# Substitutions in a minibinder against a Negativibacillus nucleotidyltransferase family protein

The target is a nucleotidyltransferase family protein from Negativibacillus.

Target sequence: MNKQPFLSAIVMACGKGRRFGGNKLTALLDGKELIRYTLDALPAHRFGEILVVTCHPEVMELVSQYPAPFRCIRTDDEQGEQDSTIRCGVRELSLQSEGCLFVAADQPLKLTSSLEQQVDTFVECWQRGEECFVALSFAGKKGNPVFFPKSSYPQLAALLPGQTGSTVLKAHPEQLVLSPAQHPWEMADVDRPEDLLELERIVQENICRNIL

Starting minibinder sequence: SREREIRRRLGAGDPRPQRFFSQQSPEMLRAFLEAFARGPAAPGDSPAVRRVRAAARELYAELRREQ

Computed backbone of the complex, before any changes:
């Protein structure tokens, strides 16, 4: 019988989205709020907790509609700086947490199957007693989300202003494992309205192909 | 209204942009008009994005002349 770790996820949902005239995470993509794509893609049954860290009341309200293991963590950092958001989420991790997936809320088109494979890769490392970081990748280029082992939590909790999860990752290059995404558009983020319009095309095409 | 005009002009002739703009709030439509009109073109822009930017630039210029 293989032992199973208690896994956490932190969804970083505090960016302002100034170019959207409001909160980009609740802008509609094919009639559905952008952040719902991210939340719905997570294989929630694999996690003991999913912490959505946000400063936006509209995101808090949306998350309140999700069942366990989703819960909302309020941050007072209205600037949405990554270092502050990470520190806030790590402070709230369960003491049982053995690894944490850091998820960008503005990268909506992850496939659940790609994330399941990423979880499997992390769990296999953990079961061997190895300290692995597992990053989703496409064509050998790492991106988000990234699994962080429990041993990295003190470094994440101590991030200085301007530092990111990448700061911690780069300190441990020999421990990085890449987990491949199935499609390049799984790696897409939404920074500008143009990005959202382009993702509409991708969503429509892949609904027709029964992939999304 | 201005929002109806934004939806009409930016969504003209293509079902995907038309649906995209039809679902957006009035505040978001105004933000999108300005963002598409004033934003730089990028080499990777799709034909749909290029058409929307061209329409946005035209409409934005028209509205500024009326002030």
């Amino acid at each position: 019988m293989n032992k199973q770790p208690f896994l956490s996820a932190i969804v970083m949902a505090c960016g302002k989205g100034r170019r959207f005239g409001g909160n980009k995470l609740t802008a509609l993509l094919d009639g559905k709020e952008l952040i719902r794509y991210t939340l719905d893609a997570l294989p929630a049954h694999r996690f003991g907790e999913i912490l959505v860290v946000t400063c936006h009341p509209e995101v808090m309200e949306l998350v309140s509609q999700y069942p366990a293991p989703f819960r909302c963590i309020r941050t007072d950092d209205e600037q949405g700086e990554q270092d502050s958001t990470i520190r806030c989420g790590v402070r709230e991790l369960s003491l049982q947490s053995e690894g944490c997936l850091f998820v960008a809320a503005d990268q909506p088109l992850k496939l659940t199957s790609s994330l399941e494979q990423q979880v499997d890769t992390f769990v296999e490392c953990w079961q061997r007693g190895e300290e692995c970081f597992v990053a989703l990748s496409f064509a050998g280029k790492k991106g988000n989300p990234v699994f962080f082992p429990k041993s990295s939590y003190p470094q994440l909790a101590a991030l200085l202003p301007g530092q990111t999860g990448s700061t911690v990752l780069k300190a441990h290059p020999e421990q990085l494992v890449l987990s491949p995404a199935q499609h390049p558009w799984e790696m897409a983020d939404v920074d500008r309205p143009e990005d959202l319009l382009e993702l509409e095309r991708i969503v429509q095409e892949n609904i027709c192909r029964n992939i999304l | 209204s201005r929002e109806r005009e934004i939806r009409r002009r930016l969504g003209a002739g293509d079902p995907r942009p038309q649906r995209f703009f039809s679902q957006q709030s009035p505040e978001m439509l105004r933000a999108f008009l300005e963002a598409f009109a004033r934003g730089p073109a990028a080499p990777g822009d799709s034909p749909a994005v290029r058409r929307v930017r061209a329409a946005a630039r035209e409409l934005y210029a028209e509205l500024r002349r009326e002030q």

Every structure and every effect on binding described here comes from computation rather than experiment.

## 1. F20→V/F36→H

Is F20→V/F36→H in the binder predicted to harm binding? Yes, it is, so the starting design remains the baseline.

In that design, the binder's F20 in helix 2 lies against the target's L196, L197 and E200, while its F36 in helix 3 covers the target's P193 and E194. The variant cannot be placed reliably on the target. Valine is smaller than phenylalanine and histidine more polar, so either could weaken this packing.

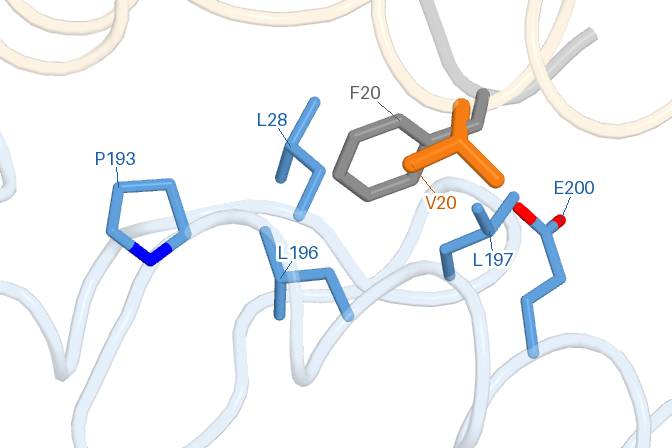
The binder's F20→V, with the old side chain in gray and the new one in orange, near target residues L196, L197 and E200 in blue. These views use one predicted model apiece and draw its polar contacts as dashes; only those that persist from model to model count as bonds in the text.

## 2. F20→Y/A31→T

Is F20→Y/A31→T beneficial, detrimental or neutral? Detrimental, by prediction, and the baseline stays.

Tyrosine keeps the ring but adds a hydroxyl, which may be awkward to bury beside the target's leucines. Threonine puts a branched side chain in helix 3, where alanine only grazes the target's R19, F20 and G21. Without a dependable model of the complex, we cannot say which matters more.

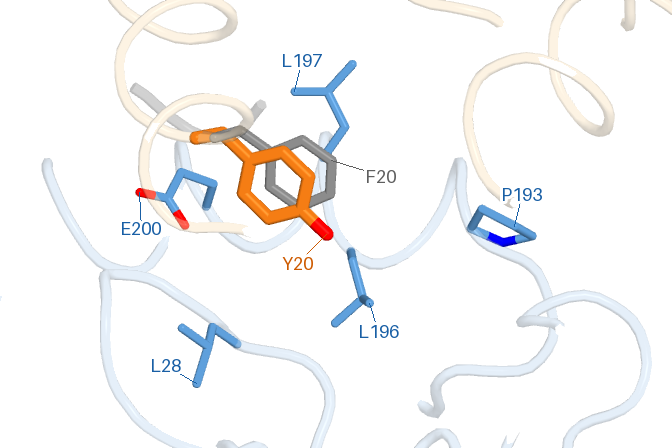
The binder's F20→Y beside the target's L196, L197 and E200.

## 3. A31→N/A35→R

Should we expect A31→N/A35→R to increase affinity? Yes, an increase is predicted, and both substitutions enter the baseline.

The binder's N31 rests against the target's G21 and hydrogen-bonds to its backbone. One turn along helix 3, A35 touches only the target's P193, whereas arginine also reaches the target's F20 and G21. The longer side chains seem to span a gap that the alanines leave open, though we cannot divide the credit.

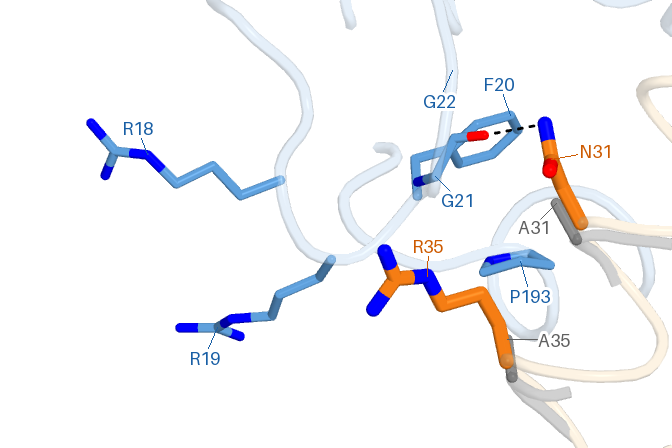
The binder's A31→N/A35→R with the target's R18 through G22 and P193.

## 4. F36→I/R53→W

Which way does F36→I/R53→W shift affinity? Sharply downward, the prediction says, and neither substitution is kept.

In the baseline, the binder's F36 contacts the target's P193, E194 and L197, and its R53 in helix 4 forms a salt bridge with that same E194. Tryptophan cannot supply the charge, and isoleucine lacks the broad face of a ring. Both losses may count, but the variant's placement is too uncertain to show its contacts.

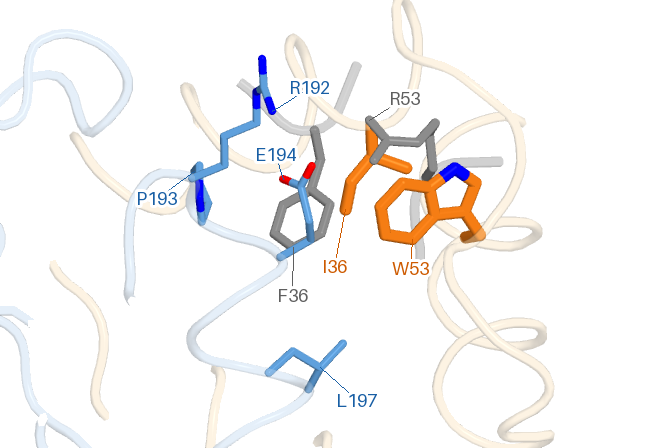
The binder's F36→I/R53→W near the target's R192, P193, E194 and L197.

## 5. R19→D/D45→R

Is R19→D/D45→R likely to reinforce the interaction? No, it is predicted to undermine it severely, so the baseline holds.

The binder's R19 in helix 2 pairs with the target's D30 and E200, and its loop residue D45 pairs with the target's R192. Reversing both charges would turn these attractions into repulsions, which may be why no convincing complex emerges.

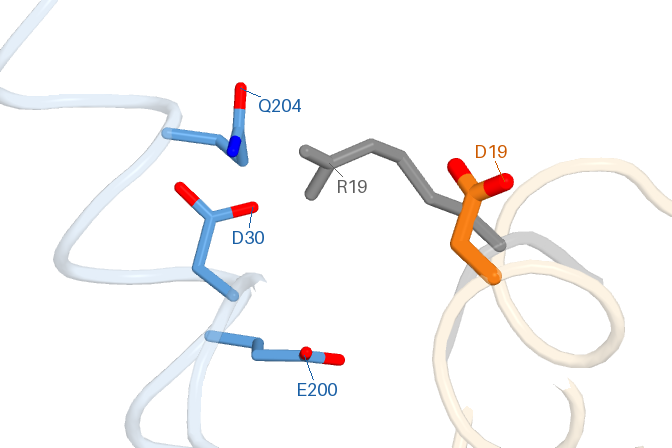
The binder's R19→D with the target's D30, E200 and Q204.

## 6. A42→E/R53→K

Is A42→E/R53→K deleterious to binding? Yes, it is computed to be, and the pair is dropped.

Lysine preserves the salt bridge with the target's E194 but loses arginine's packing against it. The binder's E42, in a loop, hardly reaches the target's R192, just like alanine, while its D45 loses the salt bridge to that arginine. Conserving the charge at position 53 does not conserve every contact, and either loss could explain the decline.

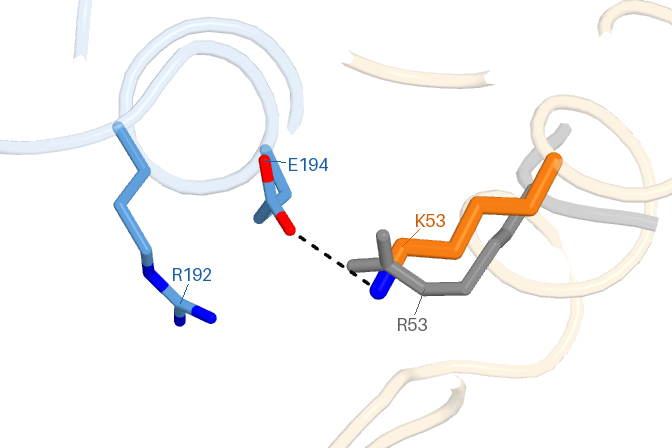
The binder's R53→K beside the target's R192 and E194.

## 7. N31→A/V52→L

Would you call N31→A/V52→L beneficial, detrimental or neutral? The prediction is strongly detrimental, and the baseline is unchanged.

Alanine removes the amide that bonds to the backbone of the target's G21. In helix 4, the binder's V52 touches the target's L197, and a larger leucine might crowd that spot. Since the starting design forms an interface with A31, leucine may well contribute, although there is no trustworthy structure to check.

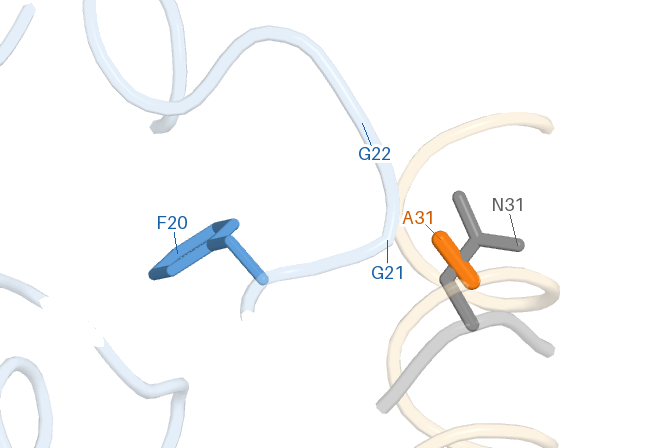
The binder's N31→A near the target's F20, G21 and G22.

## 8. Q23→R/D45→S

Is Q23→R/D45→S expected to raise affinity? No, a large decrease is expected, and we keep the baseline.

The binder's Q23 in helix 2 leans on the target's L28 and hydrogen-bonds to the target's E200 and G31 backbone. Glutamine can both donate and accept hydrogen bonds, whereas arginine's longer side chain only donates. Serine, meanwhile, gives up the salt bridge to the target's R192. Either could explain why the variant finds no clear binding position.

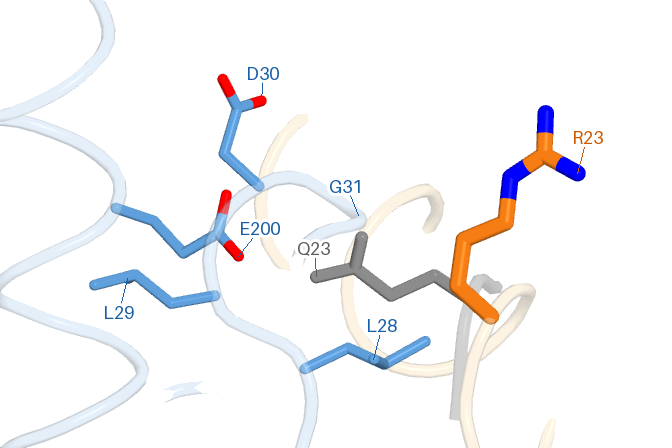
The binder's Q23→R with the target's L28 through G31 and E200.

## 9. R16→I/A42→R

In which direction does R16→I/A42→R move affinity? Strongly upward, by prediction, and this variant becomes the baseline.

The binder's R16 in helix 2 forms a salt bridge with the target's E205 but also lies against the target's positively charged R201. Isoleucine gives up the bridge and settles against the target's E200, R201 and Q204, plausibly using their hydrocarbon portions while avoiding repulsion. The binder's Q23 also gains a hydrogen bond to the backbone of the target's D30. The new R42 touches the target's R192 despite their like charges, so isoleucine offers the easier explanation, though it is not tested alone.

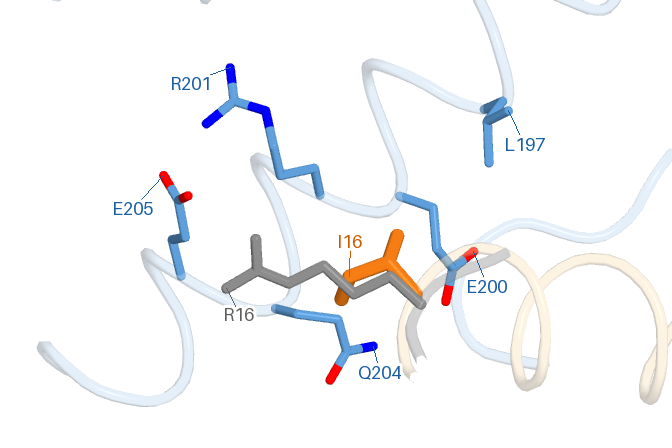
The binder's R16→I among the target's E200, R201, Q204 and E205.

## 10. R35→L/V49→M

Is the interaction likely to be strengthened by R35→L/V49→M? No, it is predicted to weaken, and the step 9 baseline stands.

In this baseline, the binder's R35 also hydrogen-bonds to the backbone of the target's R18. Leucine keeps contact with the target's F20 and P193 but loses R18 and G21, and the binder's N31 lets go of G21 too. In helix 4, methionine touches the target's L197 as well as E194, while the binder's S46 loses its bond to the target's E198. Fresh packing appears at the target's L29 and L197, but apparently does not repay the lost hydrogen bonds.

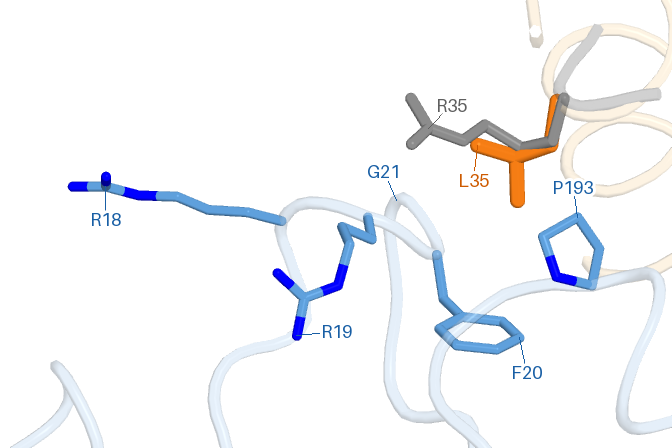
The binder's R35→L with the target's R18, F20, G21 and P193.

## 11. F20→E/Q24→L

Does F20→E/Q24→L damage binding? Yes, the predicted damage is large, and neither substitution is carried forward.

Glutamate brings a negative charge to the target's nonpolar L196 and L197 and acidic E200. Leucine cannot make the side-chain hydrogen bond that the binder's loop residue Q24 offers to the backbone of the target's L28. Both look costly, though the variant yields no reliable complex.

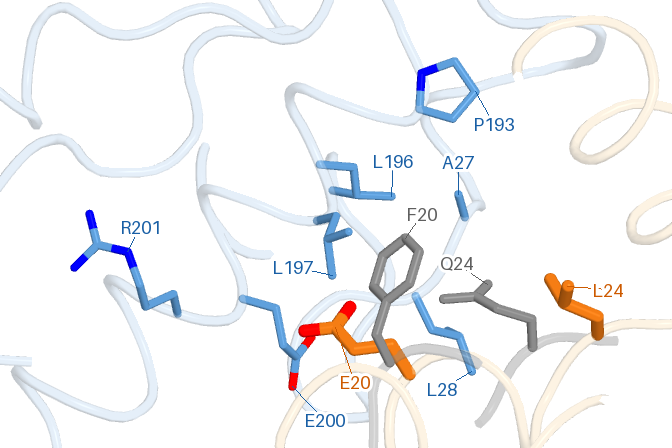
The binder's F20→E/Q24→L, laid onto the earlier design's pose, near the target's L28, L196, L197 and E200.

## 12. Q24→E/M28→G

Which word fits Q24→E/M28→G: beneficial, detrimental or neutral? Detrimental, and heavily so in the prediction, leaving the baseline in place.

Glutamate has glutamine's shape but cannot donate a hydrogen bond to the backbone of the target's L28. Glycine removes the side chain with which the binder's M28 touches the target's A27, and may loosen helix 3. These remain inferences, as the variant's position on the target is unresolved.

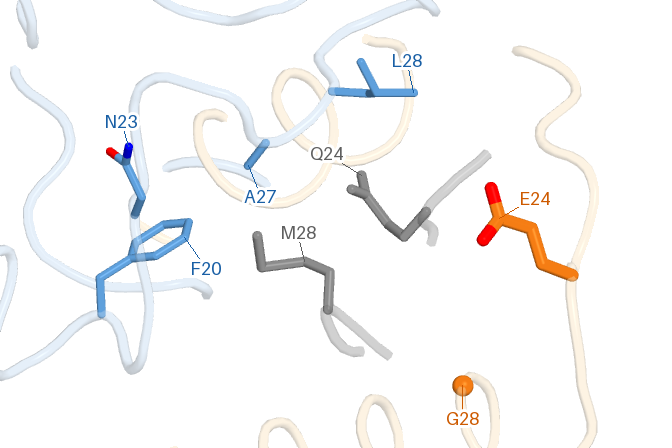
The binder's Q24→E/M28→G, overlaid on the earlier design's pose, with the target's F20, N23, A27 and L28.

## 13. I16→P/F20→N

Should affinity rise with I16→P/F20→N? No, a steep fall is expected, and the pair is discarded.

The binder's I16 and F20 together cover the target's helix from L196 to Q204. Proline restricts the backbone and has less reach than isoleucine, while asparagine replaces a large ring with a small polar group. No credible complex results, perhaps because so much nonpolar surface disappears.

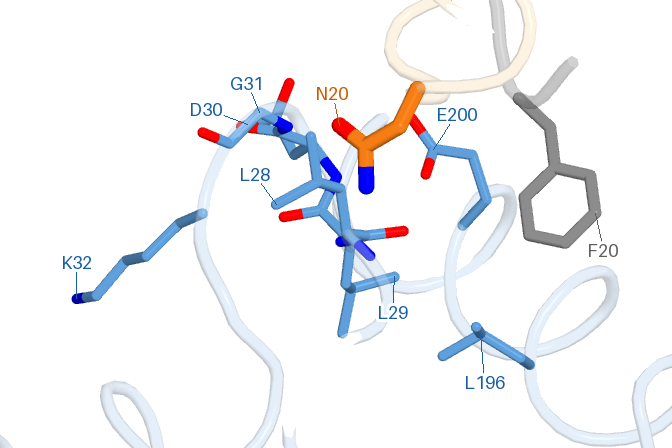
The binder's F20→N, superimposed on the earlier design's pose, near the target's L28 through K32, L196 and E200.

## 14. R35→A/R42→E

Which way do you predict R35→A/R42→E shifts affinity? Neither way: computed affinity is about the same, and the baseline is retained.

Alanine keeps only the contact with the target's P193, and the binder's Q23 loses its bond to the target's D30 backbone. Glutamate, however, replaces a like-charge encounter with a salt bridge to the target's R192. Gains and losses may cancel, or both positions may matter little.

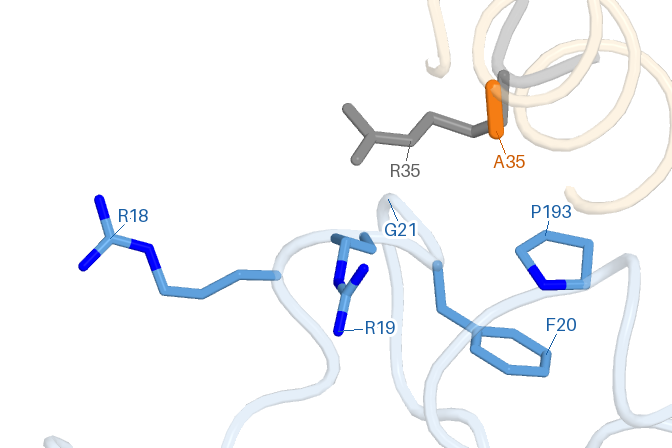
The binder's R35→A beside the target's R18 through G21 and P193.

## 15. I16→M/F32→V

Is I16→M/F32→V likely to reinforce binding? No, predicted binding is much weaker, so the baseline stays.

Methionine still touches the target's E200 and R201, trading Q204 for L197. Valine in helix 3 meets the target's F20 and P193, as phenylalanine does, but has less surface to offer. Despite some new packing elsewhere, the binder's Q23 loses its bonds to the backbone of the target's L28 and D30, and its S46 releases the target's E198. This suggests that one or both substitutions shift how the binder sits.

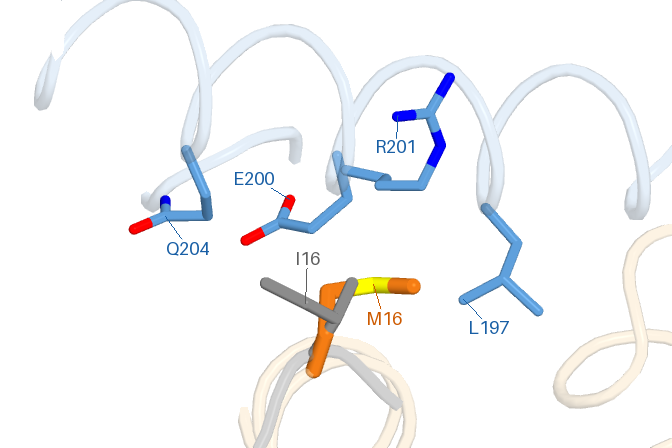
The binder's I16→M with the target's L197, E200, R201 and Q204.

## 16. R35→L/P40→D

Is R35→L/P40→D deleterious to binding? No, it is predicted to be roughly neutral, and it does not replace the baseline.

Leucine lies against the target's R19, F20 and P193 without bonding to R18, and the binder's N31 stops packing against the target's G21. In the loop, the binder's P40 only brushes the target's R192, whereas D40 hydrogen-bonds to it through its own backbone. The same leucine accompanies a decline in step 10, so either V49→M is the problem there or aspartate compensates here.

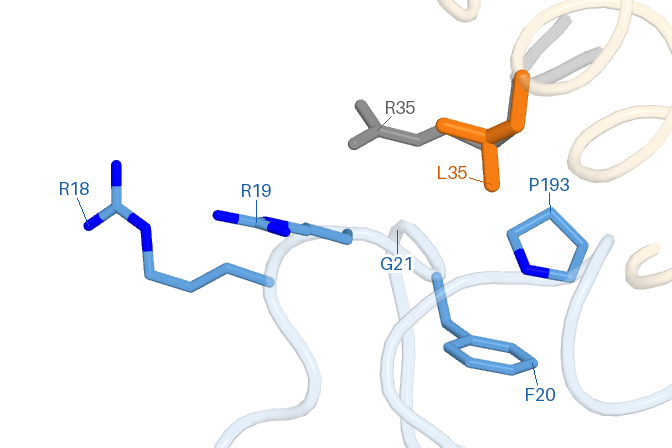
The binder's R35→L near the target's R18, R19, F20 and P193.

## What the predictions favor

The best design is the step 9 baseline, carrying R16→I/A31→N/A35→R/A42→R. It is predicted to bind far better than the start, and its interface is modelled with confidence.

Final sequence: SREREIRRRLGAGDPIPQRFFSQQSPEMLRNFLERFARGPARPGDSPAVRRVRAAARELYAELRREQ

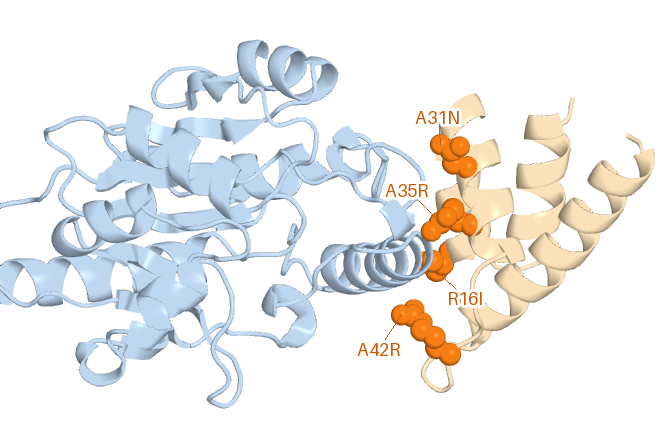
The whole final complex, with the target in pale blue, the binder in pale orange and the side chains that differ from the start as orange spheres.

What does this target want from a binder? Because every step changes two residues, the preferences at single positions are inferences. The predictions favor a nonpolar center, with isoleucine at binder position 16 and phenylalanines at 20, 32 and 36 covering the target's helix from P193 to Q204 and the target's F20. The binder's valines at 49 and 52 border this patch.

Around it, they favor amides that bond to the target's loop backbone: the binder's Q23 and Q24 along the target's L28 to G31, and its N31 at the target's G21. The target's acidic side chains are met by the binder's R19 at D30 and E200, its R53 at E194 and its S46 at E198. Binder positions 35, 40 and 42 appear more forgiving, at least in the combinations tried.

The predictions argue against shrinking the binder's phenylalanines or making them more polar, enlarging those two valines, replacing its interface amides, or reversing the charges in its salt bridges. Even added packing may be a poor trade when it costs the surrounding hydrogen bonds.